The target is UPF0235 protein E6I44_11725 from a Chloroflexota bacterium, and the binder is an antibody Fv whose residues are numbered sequentially along each chain.

Target sequence: MLALRRDGERVTFTIRVTSRAAANSVGGERDGALLVRVSAPPVEGKANRAVIVLLAEALGLPKSAVRVERGTTARTKRVSVPRDAEAALQRLTK

Starting heavy-chain and light-chain sequences: VH: EVQLVQSGGDLVQPGGSLRLSCAVSGFTSRNNTGTWVRQAPGRGLEWVSLIYYGGGTHYADSVKGRFTISRDNSKNTLYLQMNSLRVEDTAVYYCARSYYGGYGGSYLEYWGQGTLVTVSS VL: DIQMTQSPSALSASVGDRVTITCQASQDIQDDVNWYQQKPGKAPKLLIYDASNLHTGVPSRFSGGGSGTDFTFTISSLQPEDIATYYCHQNYDFPWTFGQGTKVELK

The two are predicted to dock like this:
């Protein structure tokens, strides 16, 4: 189950990122975090850009609506999206 | 080589309808974003609409409610249904495809040749 | 809506000159700016993506820079084949918007 924090007009959640993957993908959940795979290298700016683009596409959002709030590690990041995207976000965990 | 081949441009009267098509050859359509951009005669570029591979759509305010973007992934084809056409919709319409966003952004990498739509009495 | 203000709207330069075009966004758009070249009667062609990355096959005399609100596009040594109109484009938020274009001509 994805751990969500609802804060006004946004929801915040944790993602777990695998860099240098064979293909970009998003889906599934582990330990309350959404699983994200990107082919981009684990360089901070490039990985974050790839994550934002992938999530925007998967959720049907503009890039501006996806924010990386904290990158506590290269693999674990806090992300927020508009609250009305919550249903689409929950569908990605399956 | 990726090629985008457009069709469906025509001369129509105000209030009329047209359907533009943009067929892609040279690669699979997996995880790509379809876009329409228009250019009125002697003017700059104006974004019209976008459709993600999964079907999410966005529209410029000037066309919202009148234009519908769609895609047929089995035919690698992007469509723009234009209804209630106005004189100010007169432009060359370009389809464009993004190398799907995840490697370097959703920039407009592949462009069709453009098709002229003229809306005039 | 994010307005992209491009300067200048036209310029004349000689072969070999350094050409600089600027684009200012009405809000912070990080590095979400792309640059296109369009020759008369042709579709636009991508040159620079994500502010500073050269698209495959684009000559190295083209470059881009900036972040946030202020972006630049540079041709280090103008060639005759670079005569075209150049557009900046933001893909940060919808509606996606272009600058009004810069027409580059030979002096």
């Amino acid at each position: 189950m994805l751990a969500l924090r609802r804060d006004g007009e946004r929801v915040t959640f944790t993602i777990r990122v695998t860099s240098r993957a064979a293909a970009n993908s998003v889906g599934g959940e582990r330990d309350g975090a959404l699983l994200v795979r990107v082919s981009a290298p684990p360089v901070e700016g490039k990985a974050n850009r790839a994550v934002i683009v992938l999530l925007a596409e998967a959720l049907g959002l503009p890039k501006s609506a996806v924010r990386v709030e904290r990158g506590t590690t290269a693999r674990t990041k806090r992300v927020s999206v508009p609250r009305d995207a919550e249903a689409a976000l929950q569908r990605l965990t399956k | 080589e990726v090629q985008l081949v457009q069709s469906g441009g025509d001369l129509v009267q105000p209030g009329g309808s047209l359907r533009l098509s943009c067929a892609v050859s040279g690669f699979t359509s997996r995880n790509n974003t379809g876009t329409w951009v228009r250019q009125a005669p002697g003017r700059g570029l104006e974004w019209v609409s976008l459709i993600y591979y999964g079907g999410g759509t966005h529209y410029a305010d000037s066309v919202k409610g009148r234009f519908t973007i769609s895609r047929d992934n089995s035919k690698n084809t992007l469509y723009l249904q234009m209804n209630s056409l106005r004189v100010e919709d007169t432009a060359v319409y370009y389809c464009a495809r993004s190398y799907y966003g995840g490697y370097g952004g959703s920039y407009l990498e592949y462009w069709g040749q453009g098709t002229l739509v003229t809306v005039s009495s | 809506d994010i307005q992209m203000t491009q300067s200048p709207s036209a310029l004349s330069a000689s072969v070999g000159d350094r050409v600089t075009i600027t684009c200012q966004a009405s809000q912070d758009i990080q590095d979400d700016v792309n640059w296109y070249q369009q020759k008369p009667g042709k579709a636009p062609k991508l040159l620079i993506y994500d502010a500073s990355n050269l698209h495959t096959g684009v000559p190295s005399r083209f470059s881009g820079g900036g972040s946030g609100t202020d972006f630049t596009f540079t041709i280090s040594s103008l060639q005759p084949e670079d005569i075209a109109t150049y557009y900046c484009h933001q893909n940060y938020d919808f509606p996606w918007t272009f600058g009004q274009g810069t027409k580059v001509e030979l002096k």

Every structure and every effect on binding described here was inferred by computation, not observed in an experiment.

The first step made two substitutions in the starting design, heavy-chain G54S in CDR-H2 and light-chain N91D in CDR-L3. G54 had no steady contact with the target, and N91 only brushed target K63. Together the changes were expected to help, and both were carried forward. The backbone of S54 now hydrogen-bonded to target E57, while its side chain hydrogen-bonded to the backbone of the same residue. D91 formed a salt bridge with K63, and light-chain D32 gained one with target R49. Placing an acid beside a lysine probably contributed, but the pair was never split, so neither substitution can claim the credit.

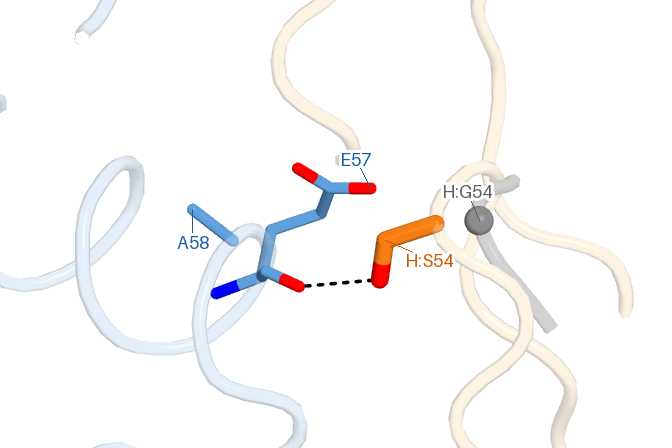
Heavy-chain G54S near target E57 and A58, with the old side chain in gray, the new one in orange and the target's residues in blue. Dashes in these pictures mark polar contacts in a single prediction; only those that persist from model to model count as bonds in the text.

The second step paired Y100H with Y103T, both in heavy-chain CDR-H3. In the best design so far, Y100 packed against target V53, and Y103 made slight contact with target N24. The double change was expected to make little difference, so the best design so far was kept. H100 still packed against V53 and also reached E57, while T103 lightly touched R49 and A50. Histidine is also aromatic, which may be why it could stand in for tyrosine here.

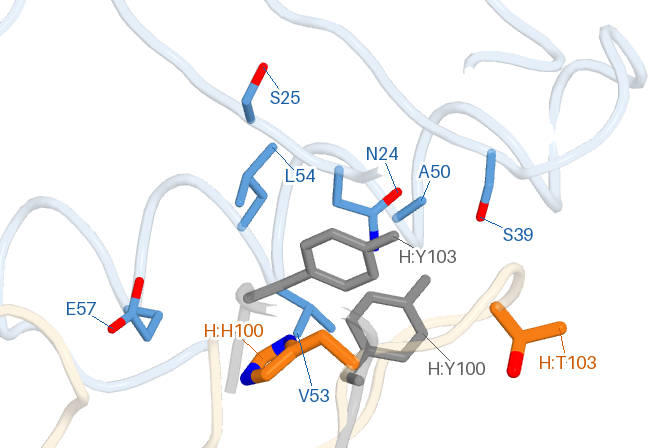
Heavy-chain Y100H and Y103T, with target N24, A50, V53 and E57 among the residues drawn.

Next came a single substitution, light-chain D93E in CDR-L3. The side chain of D93 hydrogen-bonded to target S64 and packed against it. Lengthening this residue was expected to hurt, and D93 stayed. E93 made only slight contact with P62 and S64, and a backbone hydrogen bond from heavy-chain Y53 to E57 disappeared as well. Both side chains are acidic, so the extra length, rather than the charge, is the likely problem.

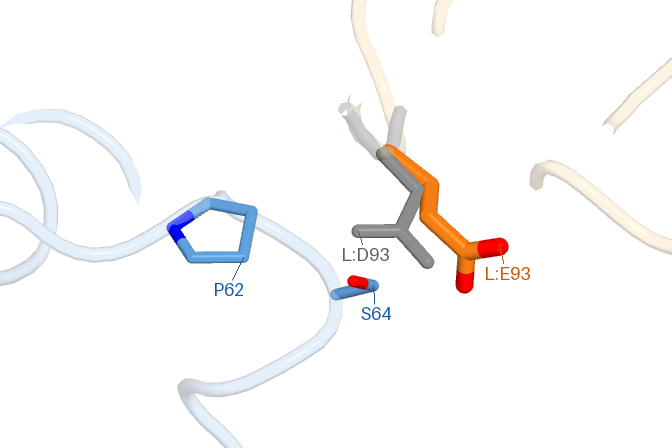
Light-chain D93E beside target P62 and S64.

The fourth step combined heavy-chain S54E with light-chain F94L. S54 held its two hydrogen bonds to E57, and F94, in CDR-L3, packed against target P62. This combination was expected to hurt badly and was dropped. The model gave no pose reliable enough to show new contacts. A glutamate at position 54 would bring a second negative charge close to E57, a plausible source of repulsion, but the loss of the aromatic ring at position 94 could matter just as much.

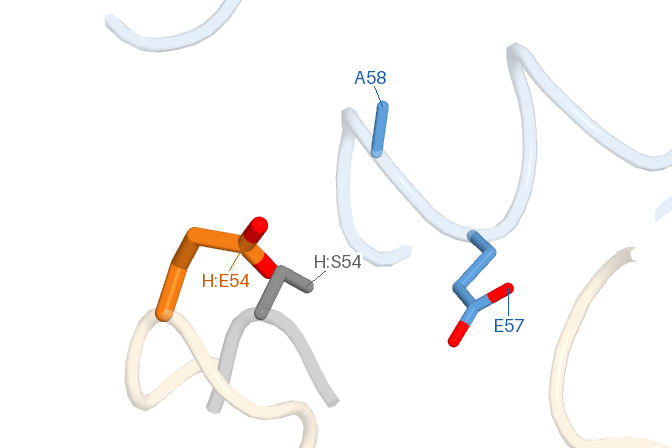
Heavy-chain S54E near target E57 and A58.

Heavy-chain Y103V was then tried alone. Y103 had only a slight contact with N24, and replacing it was expected to change almost nothing; the best design so far stood. V103 lightly touched R49 instead. With so little contact before or after, the flat result is unsurprising.

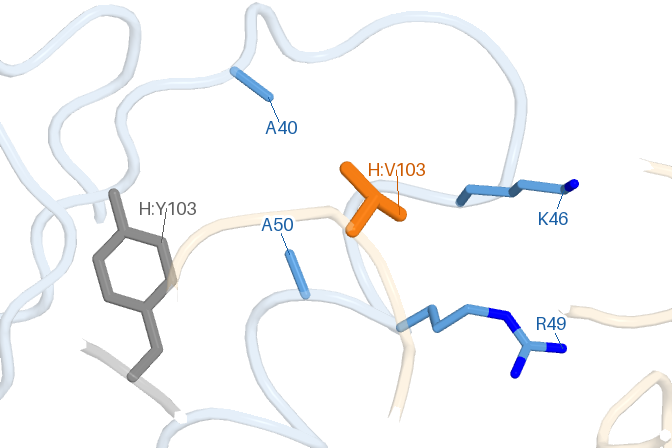
Heavy-chain Y103V, with the old binder laid onto the new pose and target R49 and A50 among the residues drawn.

In the sixth step, heavy-chain T33V altered CDR-H1, where T33 lightly touched E57. The substitution was expected to hurt, and T33 was retained. V33 kept a similarly light contact, but the backbone hydrogen bonds from Y53 and S54 to E57 were both gone. Valine is close to threonine in size but lacks its hydroxyl, so lost polarity beside an acidic residue may be part of the reason.

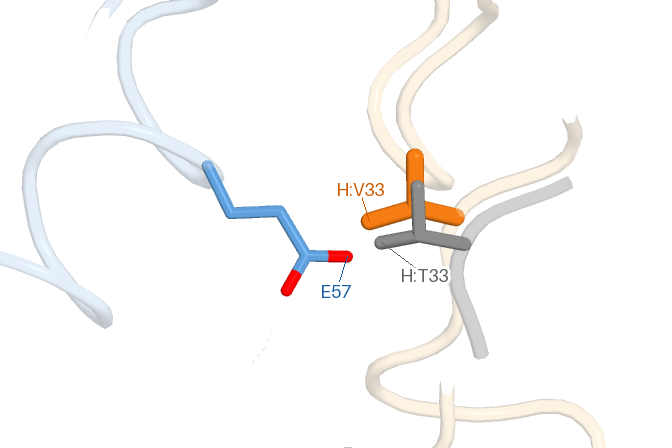
Heavy-chain T33V beside target E57.

The seventh step introduced two arginines, heavy-chain G104R in CDR-H3 and light-chain D91R. G104 had a slight contact with V53, while D91 held its salt bridge with K63. The pair was expected to hurt severely, and neither change was kept. No trustworthy pose emerged from which to read contacts. Reversing the charge at position 91 would set arginine against lysine, a likely cause of trouble, though G104R cannot be cleared of blame.

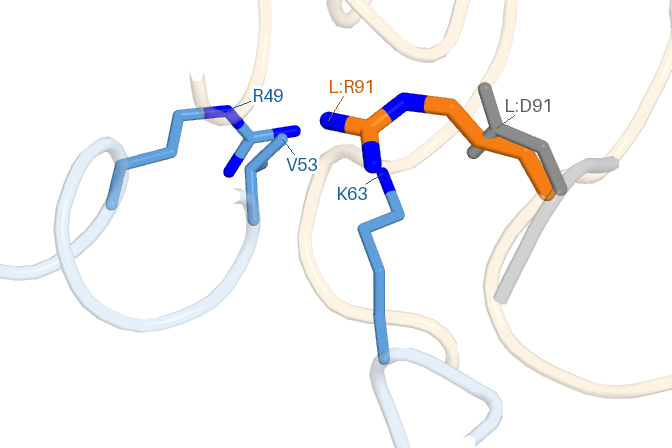
Light-chain D91R near target R49, V53 and K63, with the variant laid onto the earlier design's pose.

Heavy-chain G104S tested a much smaller side chain at the same CDR-H3 position, where glycine had only grazed V53. It was expected to be roughly neutral, and G104 remained. S104 touched V53 just as lightly. The backbone hydrogen bonds from Y53 and S54 to E57 were lost, along with the packing of Y100 on V53, yet the prediction hardly moved. The contacts do not explain that.

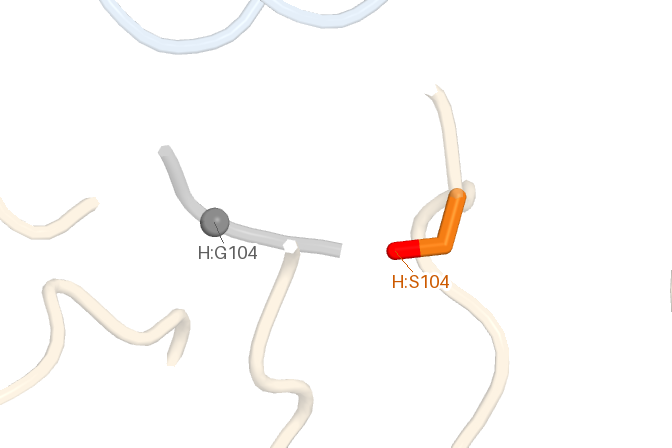
Heavy-chain G104S, with the old binder laid onto the new pose and no target residue close enough to be drawn.

The ninth step joined heavy-chain Y52S to light-chain F94H. Y52, in CDR-H2, packed against E57, G60 and L61 and used its side chain to hydrogen-bond to the backbone of L61; F94 packed against P62. A large loss was expected from the combination, and it was rejected. The model did not settle on a dependable pose. Serine is far too small to replace the tyrosine's packing, a likely contributor, although F94H changed at the same time.

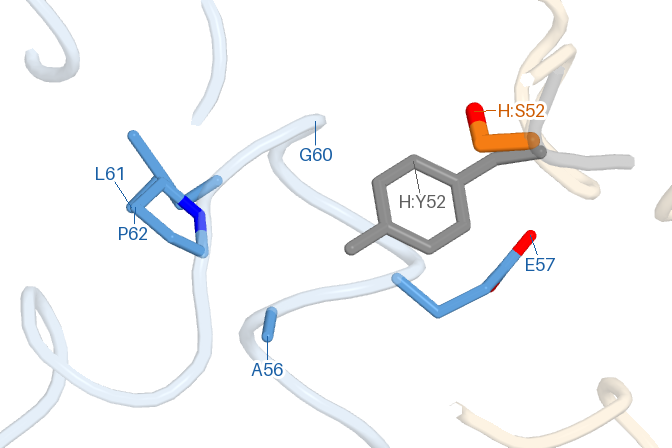
Heavy-chain Y52S near target E57, G60 and L61, with the variant laid onto the earlier design's pose.

Heavy-chain Y100N and light-chain F94Y followed as a pair. Y100 packed against V53, and F94 against P62. Making both changes was expected to be strongly harmful, so the best design so far was unchanged. Again, the predicted pose was too uncertain to interpret. Asparagine has no aromatic ring to pack on V53, which may have mattered, but the share owed to F94Y is unknown.

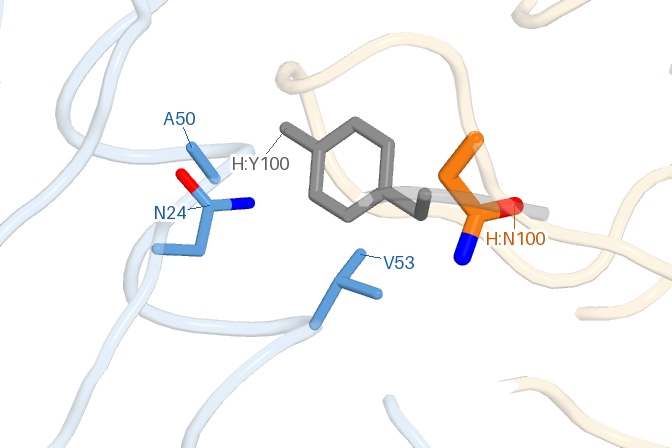
Heavy-chain Y100N near target N24, A50 and V53.

The eleventh step changed two light-chain acids: D50Y in CDR-L2 and D91E in CDR-L3. D50 packed against R49 and formed a salt bridge with it, while D91 was paired with K63. The two substitutions were expected to hurt greatly, and both aspartates were kept. No new contacts could be read with confidence. Tyrosine cannot supply the negative charge that D50 offered R49, which is one likely reason; D91E preserved its charge, but its own effect was not isolated.

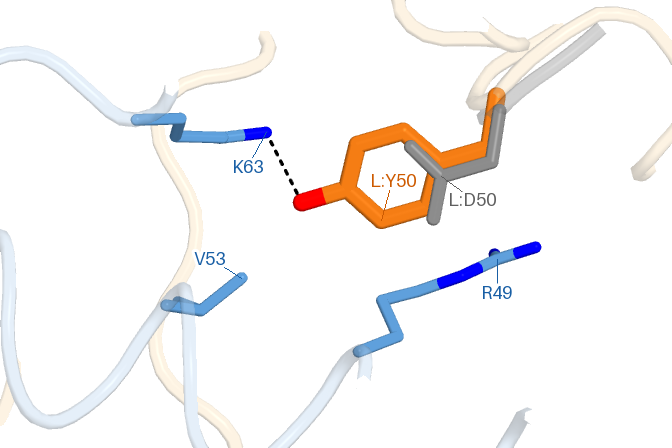
Light-chain D50Y near target R49, V53 and K63.

Heavy-chain Y52R revisited CDR-H2, this time alone. Y52 still packed against E57, G60 and L61 and hydrogen-bonded to the backbone of L61. Its replacement was expected to hurt badly, and the tyrosine stayed. The model offered no reliable pose. Although arginine is large and could in principle attract E57, it lacks an aromatic ring, and that is probably what this position misses.

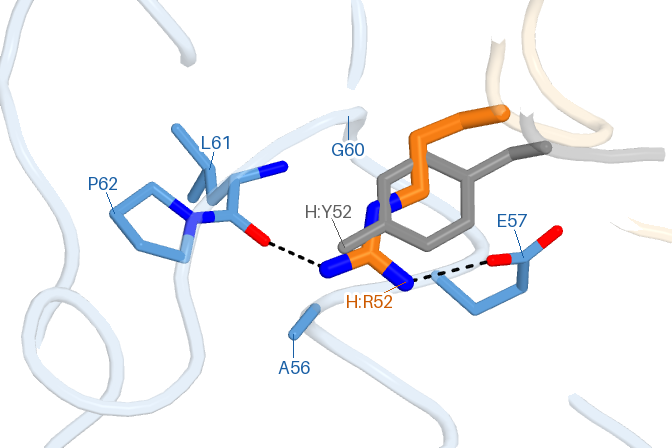
Heavy-chain Y52R near target E57, G60 and L61.

Heavy-chain G104V returned to the CDR-H3 glycine that had only lightly touched V53. The substitution was expected to help, and V104 became part of the best design so far. It packed against N24, A50, V53 and L54, and the side chain of heavy-chain N31 gained a hydrogen bond to the backbone of N24. A hydrophobic side chain probably suits the neighboring alanine, valine and leucine.

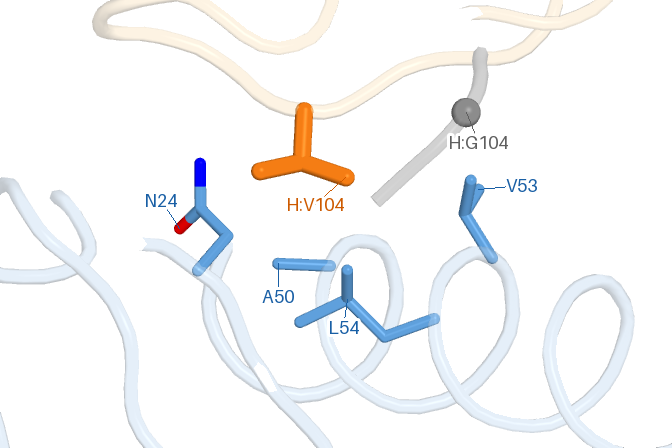
Heavy-chain G104V among target N24, A50, V53 and L54, with the old binder laid onto the new pose.

The next step put S54A and V104G together in the heavy chain. S54 made its two hydrogen bonds to E57 and packed against A58, while V104 packed against N24, A50, V53 and L54. The double change was expected to hurt, and neither part was adopted. A54 lightly touched E57, G104 lightly touched V53, and N31 lost its hydrogen bond to N24. Removing the valine's hydrophobic surface likely contributed, but S54A may have done so too.

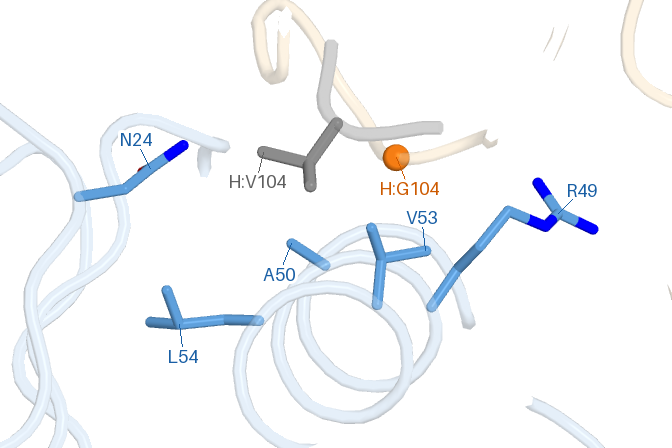
Heavy-chain V104G near target N24, A50, V53 and L54.

Heavy-chain N31Y, in CDR-H1, replaced the residue whose side chain hydrogen-bonded to the backbone of N24. Little change was expected from it, and N31 was left in place. Y31 touched N24 only lightly. Losing that hydrogen bond evidently cost little in the prediction, perhaps because the larger tyrosine compensated.

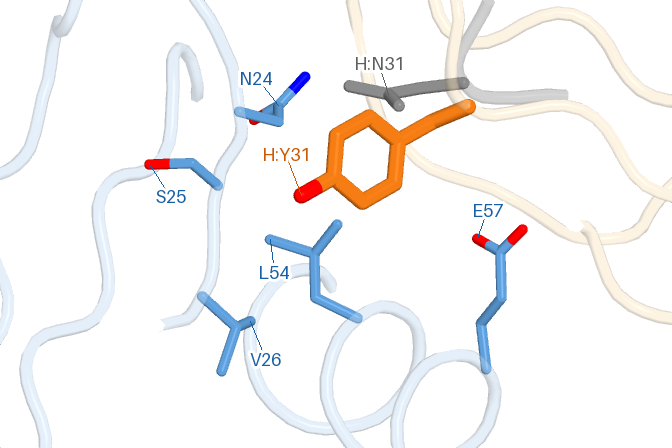
Heavy-chain N31Y, with target N24 and L54 among the residues drawn.

The sixteenth step paired heavy-chain N31L with light-chain F94H. N31 held its hydrogen bond to N24, and F94 packed against P62. Together they were expected to do serious harm, and both were discarded. L31 had no steady contact, but H94 still packed against P62. Elsewhere, Y100 gained packing on L54 and the backbone of G102 a hydrogen bond to N24, while Y52 lost its packing on A56. These mixed changes do not account for so large a drop.

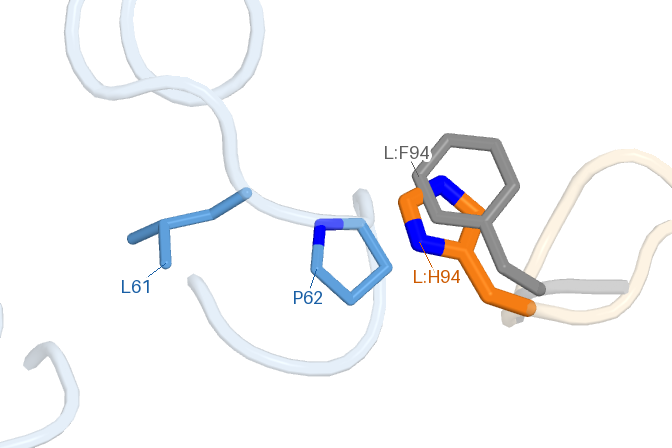
Light-chain F94H near target L61 and P62.

Heavy-chain G101E and S106T, both in CDR-H3, were then combined. G101 lightly touched N24 and S39, and the side chain of S106 hydrogen-bonded to K63. The pair was expected to help, and both substitutions were carried forward. E101 had no steady contact, T106 kept the hydrogen bond to K63, and N31 lost its bond to N24. Nothing in these contacts explains the gain, nor can it be assigned to either substitution.

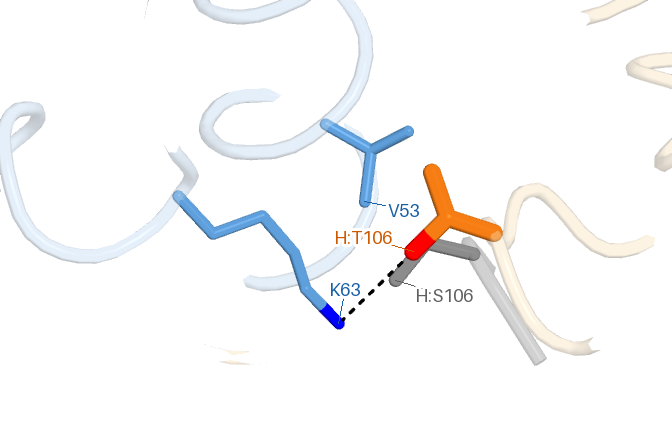
Heavy-chain S106T near target V53 and K63.

The overall best design therefore carries G54S, G101E, G104V and S106T in the heavy chain and N91D in the light chain, and its predicted binding is far better than that of the starting design.

Final heavy-chain and light-chain sequences: VH: EVQLVQSGGDLVQPGGSLRLSCAVSGFTSRNNTGTWVRQAPGRGLEWVSLIYYSGGTHYADSVKGRFTISRDNSKNTLYLQMNSLRVEDTAVYYCARSYYEGYVGTYLEYWGQGTLVTVSS VL: DIQMTQSPSALSASVGDRVTITCQASQDIQDDVNWYQQKPGKAPKLLIYDASNLHTGVPSRFSGGGSGTDFTFTISSLQPEDIATYYCHQDYDFPWTFGQGTKVELK

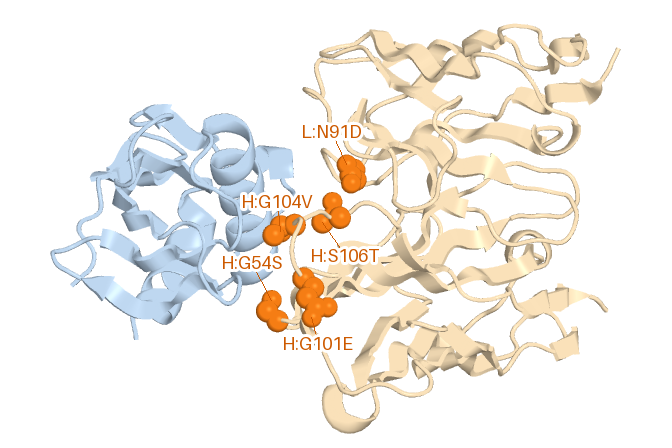
The whole final complex, with the target in pale blue, the binder in pale orange and the side chains that differ from the start shown as orange spheres.

For this target, the predictions favor an aromatic heavy-chain residue 52 against E57, G60 and L61: tyrosine should stay, since arginine alone was expected to be very damaging. They favor a small hydrophobic side chain at heavy-chain 104, beside A50, V53 and L54, where serine gave no gain. Serine at heavy-chain 54 suits E57, while glutamate there is best avoided, though it was tested only alongside F94L. Threonine is preferred to valine at heavy-chain 33.

On the light chain, the predictions favor acids facing the target's basic residues: D50 toward R49, and D32 and D91 toward K63. Arginine at 91 looks unwise, although it too was tested only in a pair. At 93, aspartate is preferred to the longer glutamate. Phenylalanine at 94 is the cautious choice against P62, because every replacement came with a large expected loss, but always beside another change. Heavy-chain 103 appears tolerant, as does 31 toward tyrosine. The benefit of E101 and T106 is best treated as belonging to the pair, with its cause unresolved.